Engineer: An isoleucine on a helix of the Nocardioides anti-sigma factor antagonist touches several residues of our nanobody.

The target is: MSVDAEQGSASEPQFAVTVDDRGDVAVVQMSGELDVYTAPALRETLTEQISGSANRVVVDLTGLSFMDSTGLGVLLGTRKAAVAVSKSLAVVSVEGPVMRLISITGLEHVLQVFATVDEAVKPD

The starting binder is: QVQLVESGGGLVQAGGSLRLSCAASGFDLSSAVMAWYRQAPGKEREWVAAIIDDLDLTKYADSVKGRFTISRDNAKNTVYLQMNSLKPEDTAVYYCYVFHRGFYWGQGTQVTVSA

Folding the sequences together gives this model.
Amino acid sequence: MSVDAEQGSASEPQFAVTVDDRGDVAVVQMSGELDVYTAPALRETLTEQISGSANRVVVDLTGLSFMDSTGLGVLLGTRKAAVAVSKSLAVVSVEGPVMRLISITGLEHVLQVFATVDEAVKPD
Amino acid sequence: QVQLVESGGGLVQAGGSLRLSCAASGFDLSSAVMAWYRQAPGKEREWVAAIIDDLDLTKYADSVKGRFTISRDNAKNTVYLQMNSLKPEDTAVYYCYVFHRGFYWGQGTQVTVSA
């Protein structure tokens, strides 16, 4: 079955990453689907923030419509990189499929998950 | 059609062992996230262990660490929970829970550990 080329006008939402630079804290927000195809873009952005001036990176997942284990891998790798340079990573997620994936893996305590950006930006 | 079938439960004395199986059909487990949950009488369902093959990770609840081992056999499309040094407090219905594009529960298998 051929893929319908007309899907261009109804194509999947583009994955997007934006950074709200608050000085000591960088809040990274995203939309769309986080999977094997989009994870490299997120990894690049988070690596830039860990290498920058912020001591805490907040990853806001609330704009995602989908996340799989590839996305979890980026988050875990970024946390490891942050800890290595005495920085921290926090995650914002609310009830829904993304939070359910985090919970099924048992990683919700590893990733420091908060319900809101306001809570996540506070120092540990 | 996605189906998950647990087996391997039963009655065992404290200190004994059991191996639970969760056989999947309707999708390939090789890229799935797999977990075991359990529900004891009168309690809420609780997470026990997870395996995330493409991250090469396994995770365990503190209450089962060192006693339980989660594993999988992709050729048989099956995930296992090896349960050693069983205690009466491990008595529960054990459920397989899988993420692969969606979330799916198995039907459960009873484990009863007598003192």

Analyst: That is target Ile104, enclosed by binder Val33, Ala35, Trp47 and Tyr97, numbering each chain sequentially. All structures and effects of replacements here are computed rather than measured.

Engineer: Evaluate binder leucine 29 to isoleucine, aspartate 53 to isoleucine and phenylalanine 99 to histidine: better, worse or equivalent?

Analyst: Better, by prediction, so this mutant becomes the incumbent. In CDR3, His99 keeps phenylalanine's contacts with target Phe66, Asp68 and Leu101, and its polar ring may suit the aspartate. Positions 29 and 53 make no lasting contact but could still contribute.

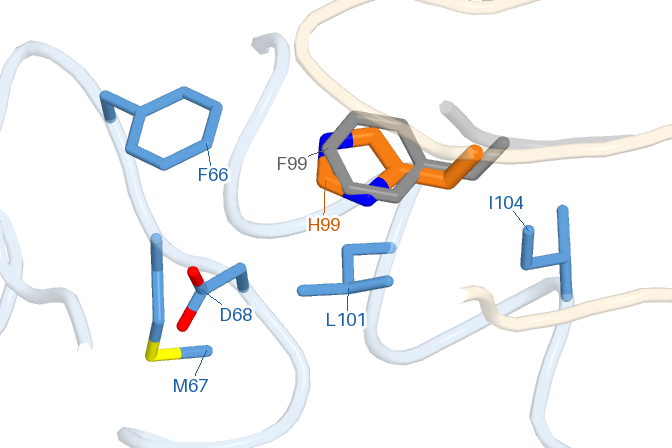
Phenylalanine 99 (gray) to histidine (orange), with target Phe66, Asp68 and Leu101 (blue). Only one of the repeated predictions is pictured each time, with dashes for its possible hydrogen bonds; the text follows the consensus of the predictions, so the two can differ.

Engineer: I'm worried lysine 59 to aspartate, tyrosine 97 to methionine and phenylalanine 103 to valine might wreck binding. Should I be?

Analyst: Yes, predicted binding worsens greatly, with no reliable pose. Lys59 ordinarily meets target Leu107, Tyr97 meets target Ile104, and Phe103 covers target Pro97, Arg100 and Leu101. Removing both CDR3 rings probably uncovers that helix.

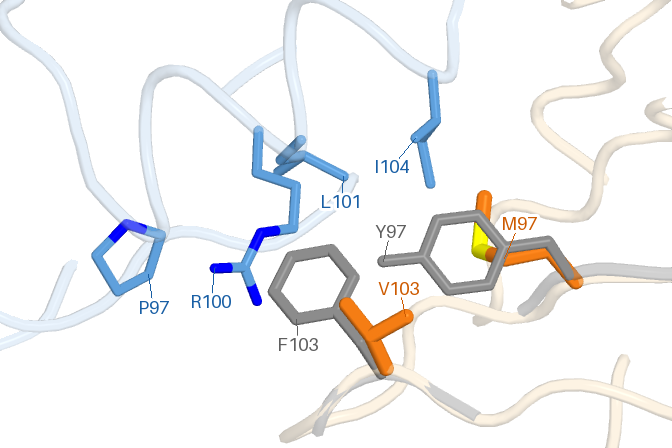
Phenylalanine 103 to valine and tyrosine 97 to methionine, superimposed on the incumbent's pose beside target Pro97 and Ile104.

Engineer: Do valine 33 to leucine and alanine 35 to isoleucine improve binding?

Analyst: No, modelled binding is far worse and the placement uncertain. In CDR1, Val33 fits against target Leu101 and Ile104, while Ala35 grazes the latter. Larger side chains may crowd it.

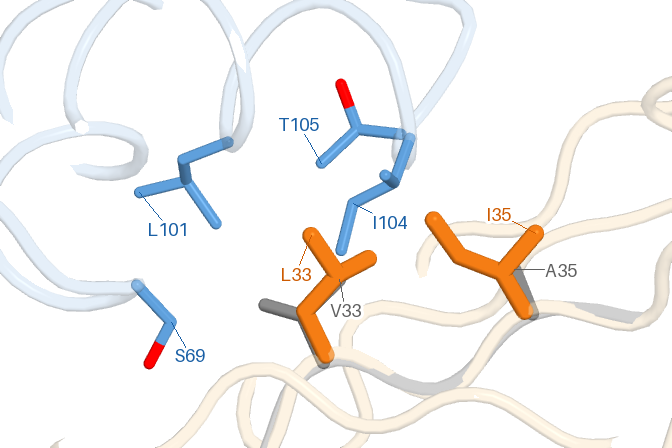
Valine 33 to leucine and alanine 35 to isoleucine, overlaid on the incumbent's pose beside target Leu101 and Ile104.

Engineer: What consequence do methionine 34 to valine and aspartate 54 to leucine have?

Analyst: Predicted binding strengthens, making this the incumbent. CDR2 position 54 trades a hydrogen bond to target Ser69 for packing against it, perhaps avoiding the cost of burying a charge. Position 34 has no persistent contact, though its effect cannot be separated.

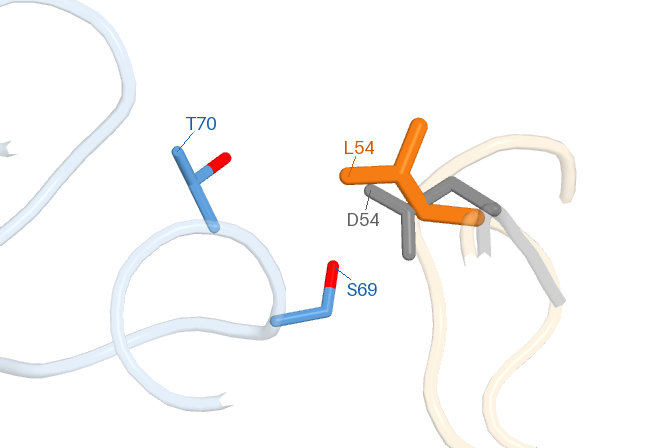
Aspartate 54 to leucine, beside target Ser69 and Thr70.

Engineer: Should histidine 99 to phenylalanine with phenylalanine 103 to leucine be avoided?

Analyst: Yes, expected binding drops sharply. Position 99 keeps its partners. However, Phe103 spans target Pro97, Arg100, Leu101 and Ile104 in the incumbent, whereas leucine reaches only the arginine, suggesting the broad ring matters.

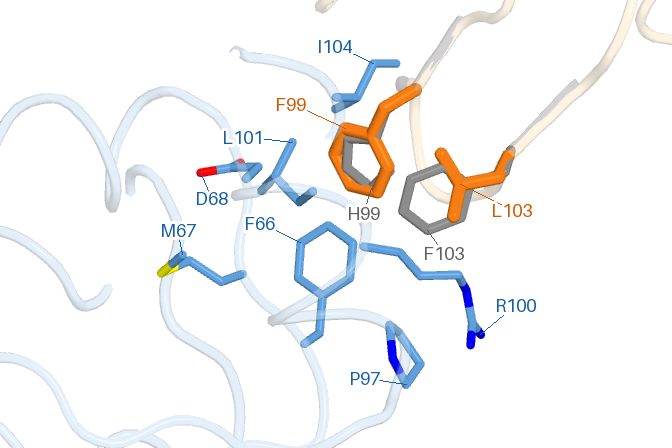
Histidine 99 to phenylalanine and phenylalanine 103 to leucine, near target Phe66 and Arg100.

Engineer: How do valine 33 to methionine, lysine 59 to leucine and histidine 99 to leucine change affinity?

Analyst: They are predicted to lower it greatly, leaving no dependable pose. Methionine may overfill Val33's space, and leucine lacks His99's polarity beside target Asp68.

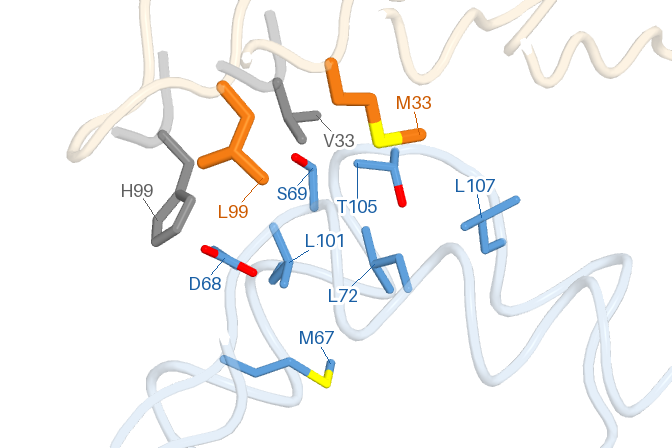
Valine 33 to methionine and histidine 99 to leucine, near target Asp68 and Leu101.

Engineer: Evaluate alanine 50 to glutamate with histidine 99 to methionine.

Analyst: A far worse predicted binder, with unresolved docking. Ala50 in CDR2 rests against target Thr105, where glutamate may bury a charge. Methionine also removes the ring beside target Phe66.

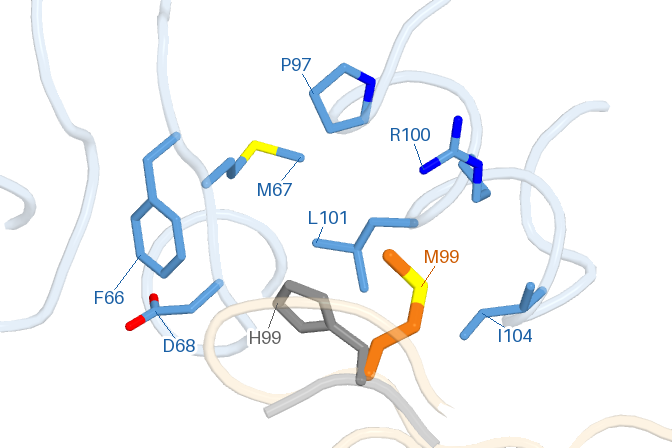
Histidine 99 to methionine, overlaid on the incumbent's pose beside target Phe66 and Asp68.

Engineer: Should I worry about valine 33 to histidine, isoleucine 52 to valine and leucine 55 to arginine?

Analyst: Yes, computed binding worsens severely, without a trustworthy pose. Ile52 normally touches target Thr105, and Leu55 target Gly73. Shortening one and charging the other could loosen CDR2, while histidine may crowd target Ile104.

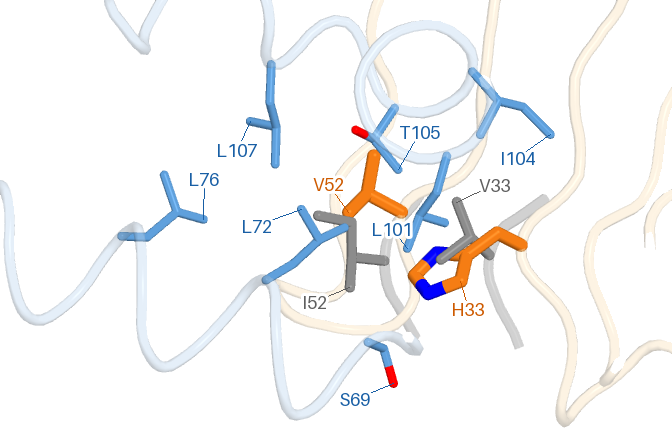
Valine 33 to histidine and isoleucine 52 to valine, near target Ile104 and Thr105.

Engineer: Do valine 33 to glutamine and alanine 50 to asparagine help?

Analyst: No, predicted binding is much worse and the arrangement unclear. Small nonpolar groups against target Leu101, Ile104 and Thr105 become larger amides, which may find neither room nor hydrogen-bond partners.

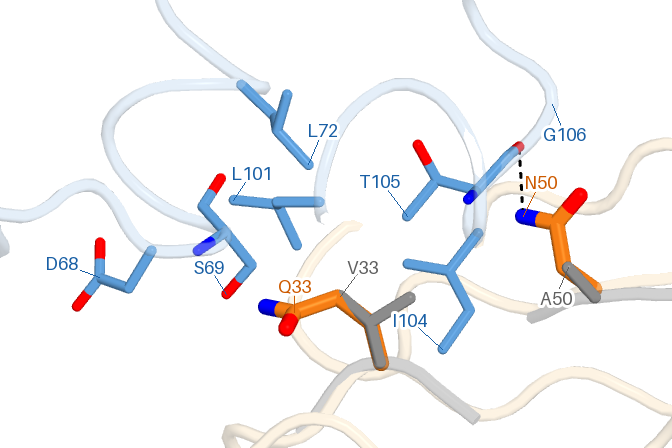
Valine 33 to glutamine and alanine 50 to asparagine, near target Leu101 and Thr105.

Engineer: What follows from leucine 54 to alanine, leucine 55 to arginine and phenylalanine 103 to tyrosine?

Analyst: Modelled binding becomes much weaker. Tyr103 keeps the ring's contacts and adds hydrogen bonds to the backbone of target Pro97 and Leu101. Arg55 still meets target Gly73, while Ala54 loses target Ser69. These contacts hardly explain so large a drop.

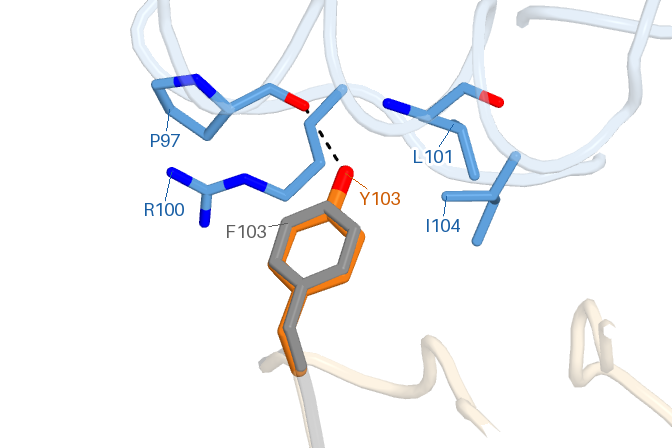
Phenylalanine 103 to tyrosine, beside target Pro97 and Leu101.

Engineer: Should leucine 54 to tyrosine with phenylalanine 103 to tryptophan be avoided?

Analyst: Yes, predicted binding falls steeply. Position 54 shifts from target Ser69 to Thr70, Trp103 misses target Pro97, and binder Lys59 leaves target Leu107. The added bulk may displace the nanobody.

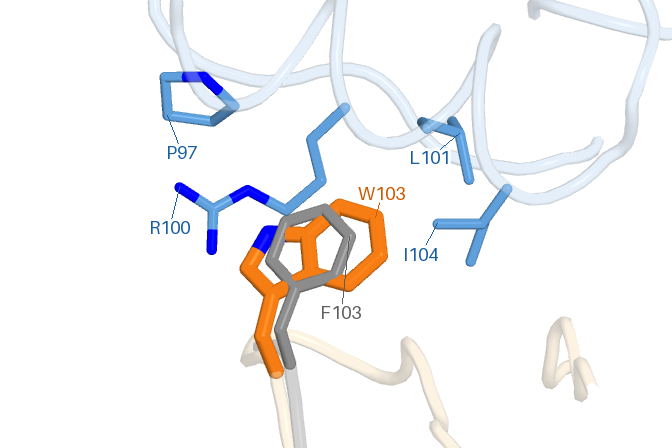
Phenylalanine 103 to tryptophan, near target Pro97 and Arg100.

Engineer: How do alanine 50 to tyrosine, tyrosine 97 to tryptophan and phenylalanine 103 to lysine change affinity?

Analyst: Expected affinity is far lower, and no convincing pose emerges. Bigger residues may clash around target Ile104 and Thr105, while lysine brings positive charge toward target Arg100.

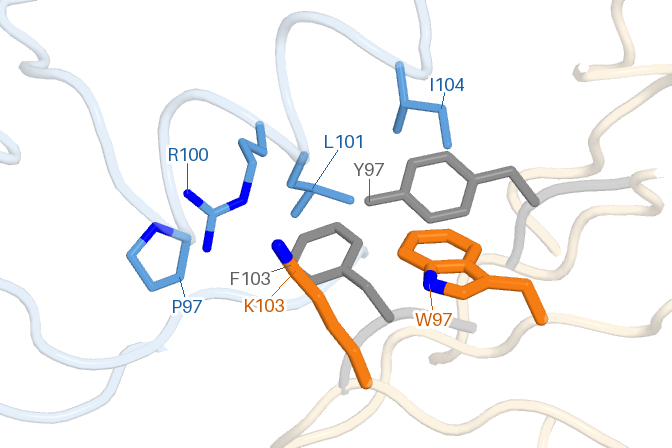
Phenylalanine 103 to lysine and tyrosine 97 to tryptophan, near target Arg100 and Ile104.

Engineer: Evaluate tyrosine 97 to methionine with phenylalanine 103 to leucine.

Analyst: Much worse, by prediction. Met97 retains target Ile104, but Leu103 again touches only target Arg100. Binder His99 also loses target Phe66 and Asp68, so the original rings may help position CDR3.

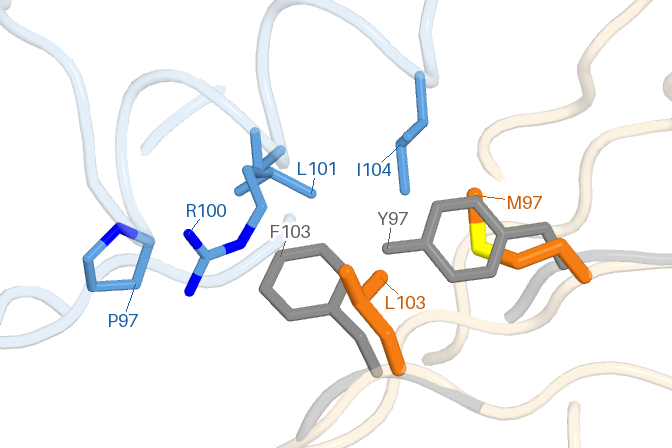
Phenylalanine 103 to leucine and tyrosine 97 to methionine, beside target Arg100 and Ile104.

Engineer: Should I worry about valine 33 to threonine, histidine 99 to isoleucine and phenylalanine 103 to glutamine?

Analyst: Yes, computed binding worsens greatly. Thr33 keeps valine's contacts, but Ile99 loses target Phe66 and Asp68, and Gln103 holds only target Arg100, adding a hydrogen bond. Framework Tyr37 and Trp47 stop packing against target Ile104. A new salt bridge from binder Arg101 to target Asp35 apparently cannot compensate.

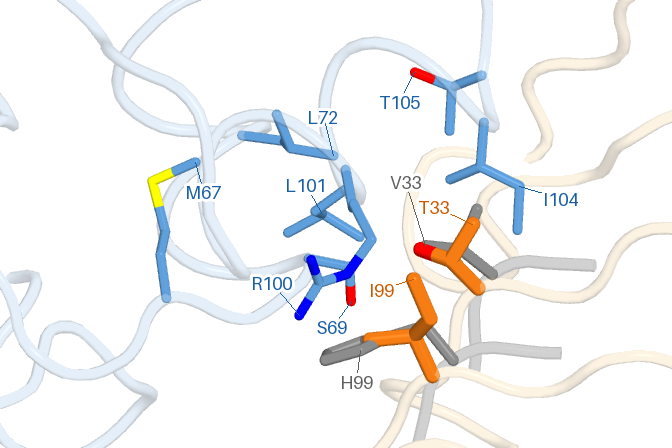
Valine 33 to threonine and histidine 99 to isoleucine, beside target Leu101 and Ile104.

Engineer: Do serine 31 to asparagine, leucine 57 to threonine and phenylalanine 103 to serine improve binding?

Analyst: No, it is predicted to be far worse, with doubtful placement. Ser31 bonds to target Ser69 through its backbone, and Leu57 merely brushes target Leu76 and Leu107, so losing Phe103's ring seems the likeliest cause, though it is not isolated.

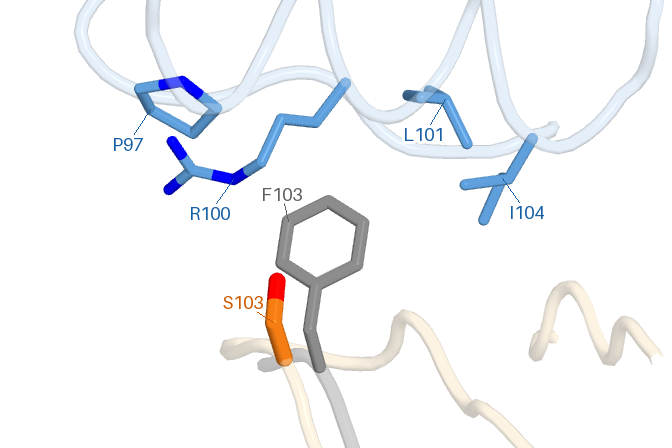
Phenylalanine 103 to serine, near target Pro97 and Leu101.

Engineer: What consequence do valine 33 to leucine, isoleucine 52 to valine and histidine 99 to asparagine have?

Analyst: Modelled binding weakens drastically, without a settled pose. Leucine may crowd target Ile104, while the smaller residues may leave gaps at target Thr105 and Phe66.

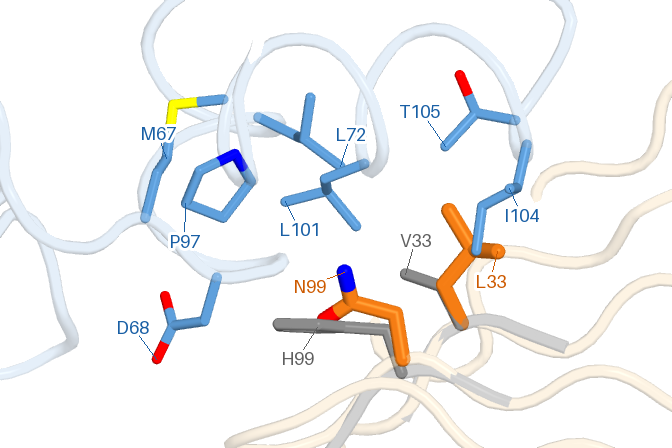
Histidine 99 to asparagine and valine 33 to leucine, overlaid on the incumbent's pose near target Asp68 and Ile104.

Engineer: Should alanine 50 to leucine, leucine 55 to lysine and arginine 101 to lysine be avoided?

Analyst: Together, yes: predicted binding plunges and the docking is uncertain. Binder Arg101 only skims target Phe66. More plausibly, leucine is too large against target Thr105, or lysine covers target Gly73 poorly.

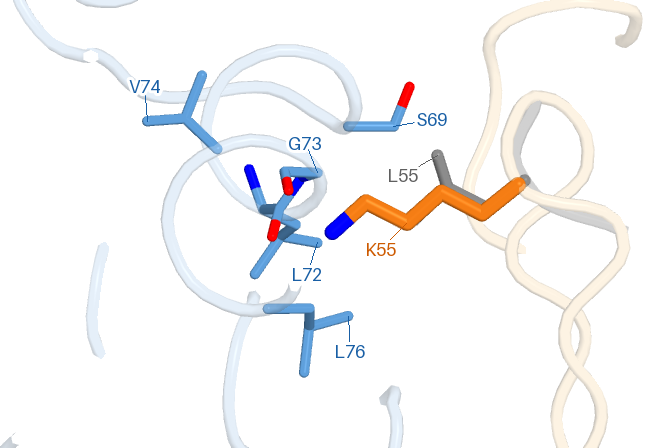
Leucine 55 to lysine, superimposed on the incumbent's pose near target Leu72 and Gly73.

Engineer: Which design is best overall?

Analyst: The incumbent carrying Ile29, Val34, Ile53, Leu54 and His99. It has a confidently modelled interface and is predicted to bind far better than the start.

Its sequence is: QVQLVESGGGLVQAGGSLRLSCAASGFDISSAVVAWYRQAPGKEREWVAAIIILLDLTKYADSVKGRFTISRDNAKNTVYLQMNSLKPEDTAVYYCYVHHRGFYWGQGTQVTVSA

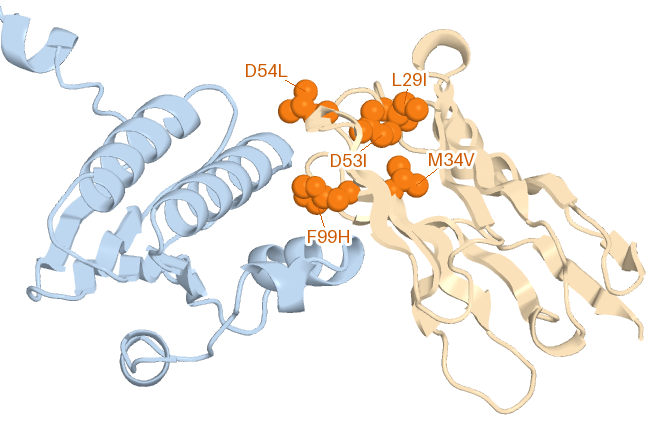
The final complex, target pale blue and binder pale orange, with replaced side chains as orange spheres.

Engineer: What does this target want from a binder?

Analyst: The predictions favor a snug, largely nonpolar cradle for target Ile104 and Thr105: small Val33, Ala35 and Ala50, aliphatic Ile52, and aromatic Tyr37, Trp47 and Tyr97, with Trp47 also hydrogen-bonding to the target backbone. They favor Phe103 across the target helix, His99 beside target Asp68, leucines at 54 and 55, and Lys59 against target Leu107.

They argue against enlarging binder positions 33 and 50, putting positive charge at 55, or replacing Phe103, even with another aromatic. Every mutant combines replacements, so each of these preferences remains an inference.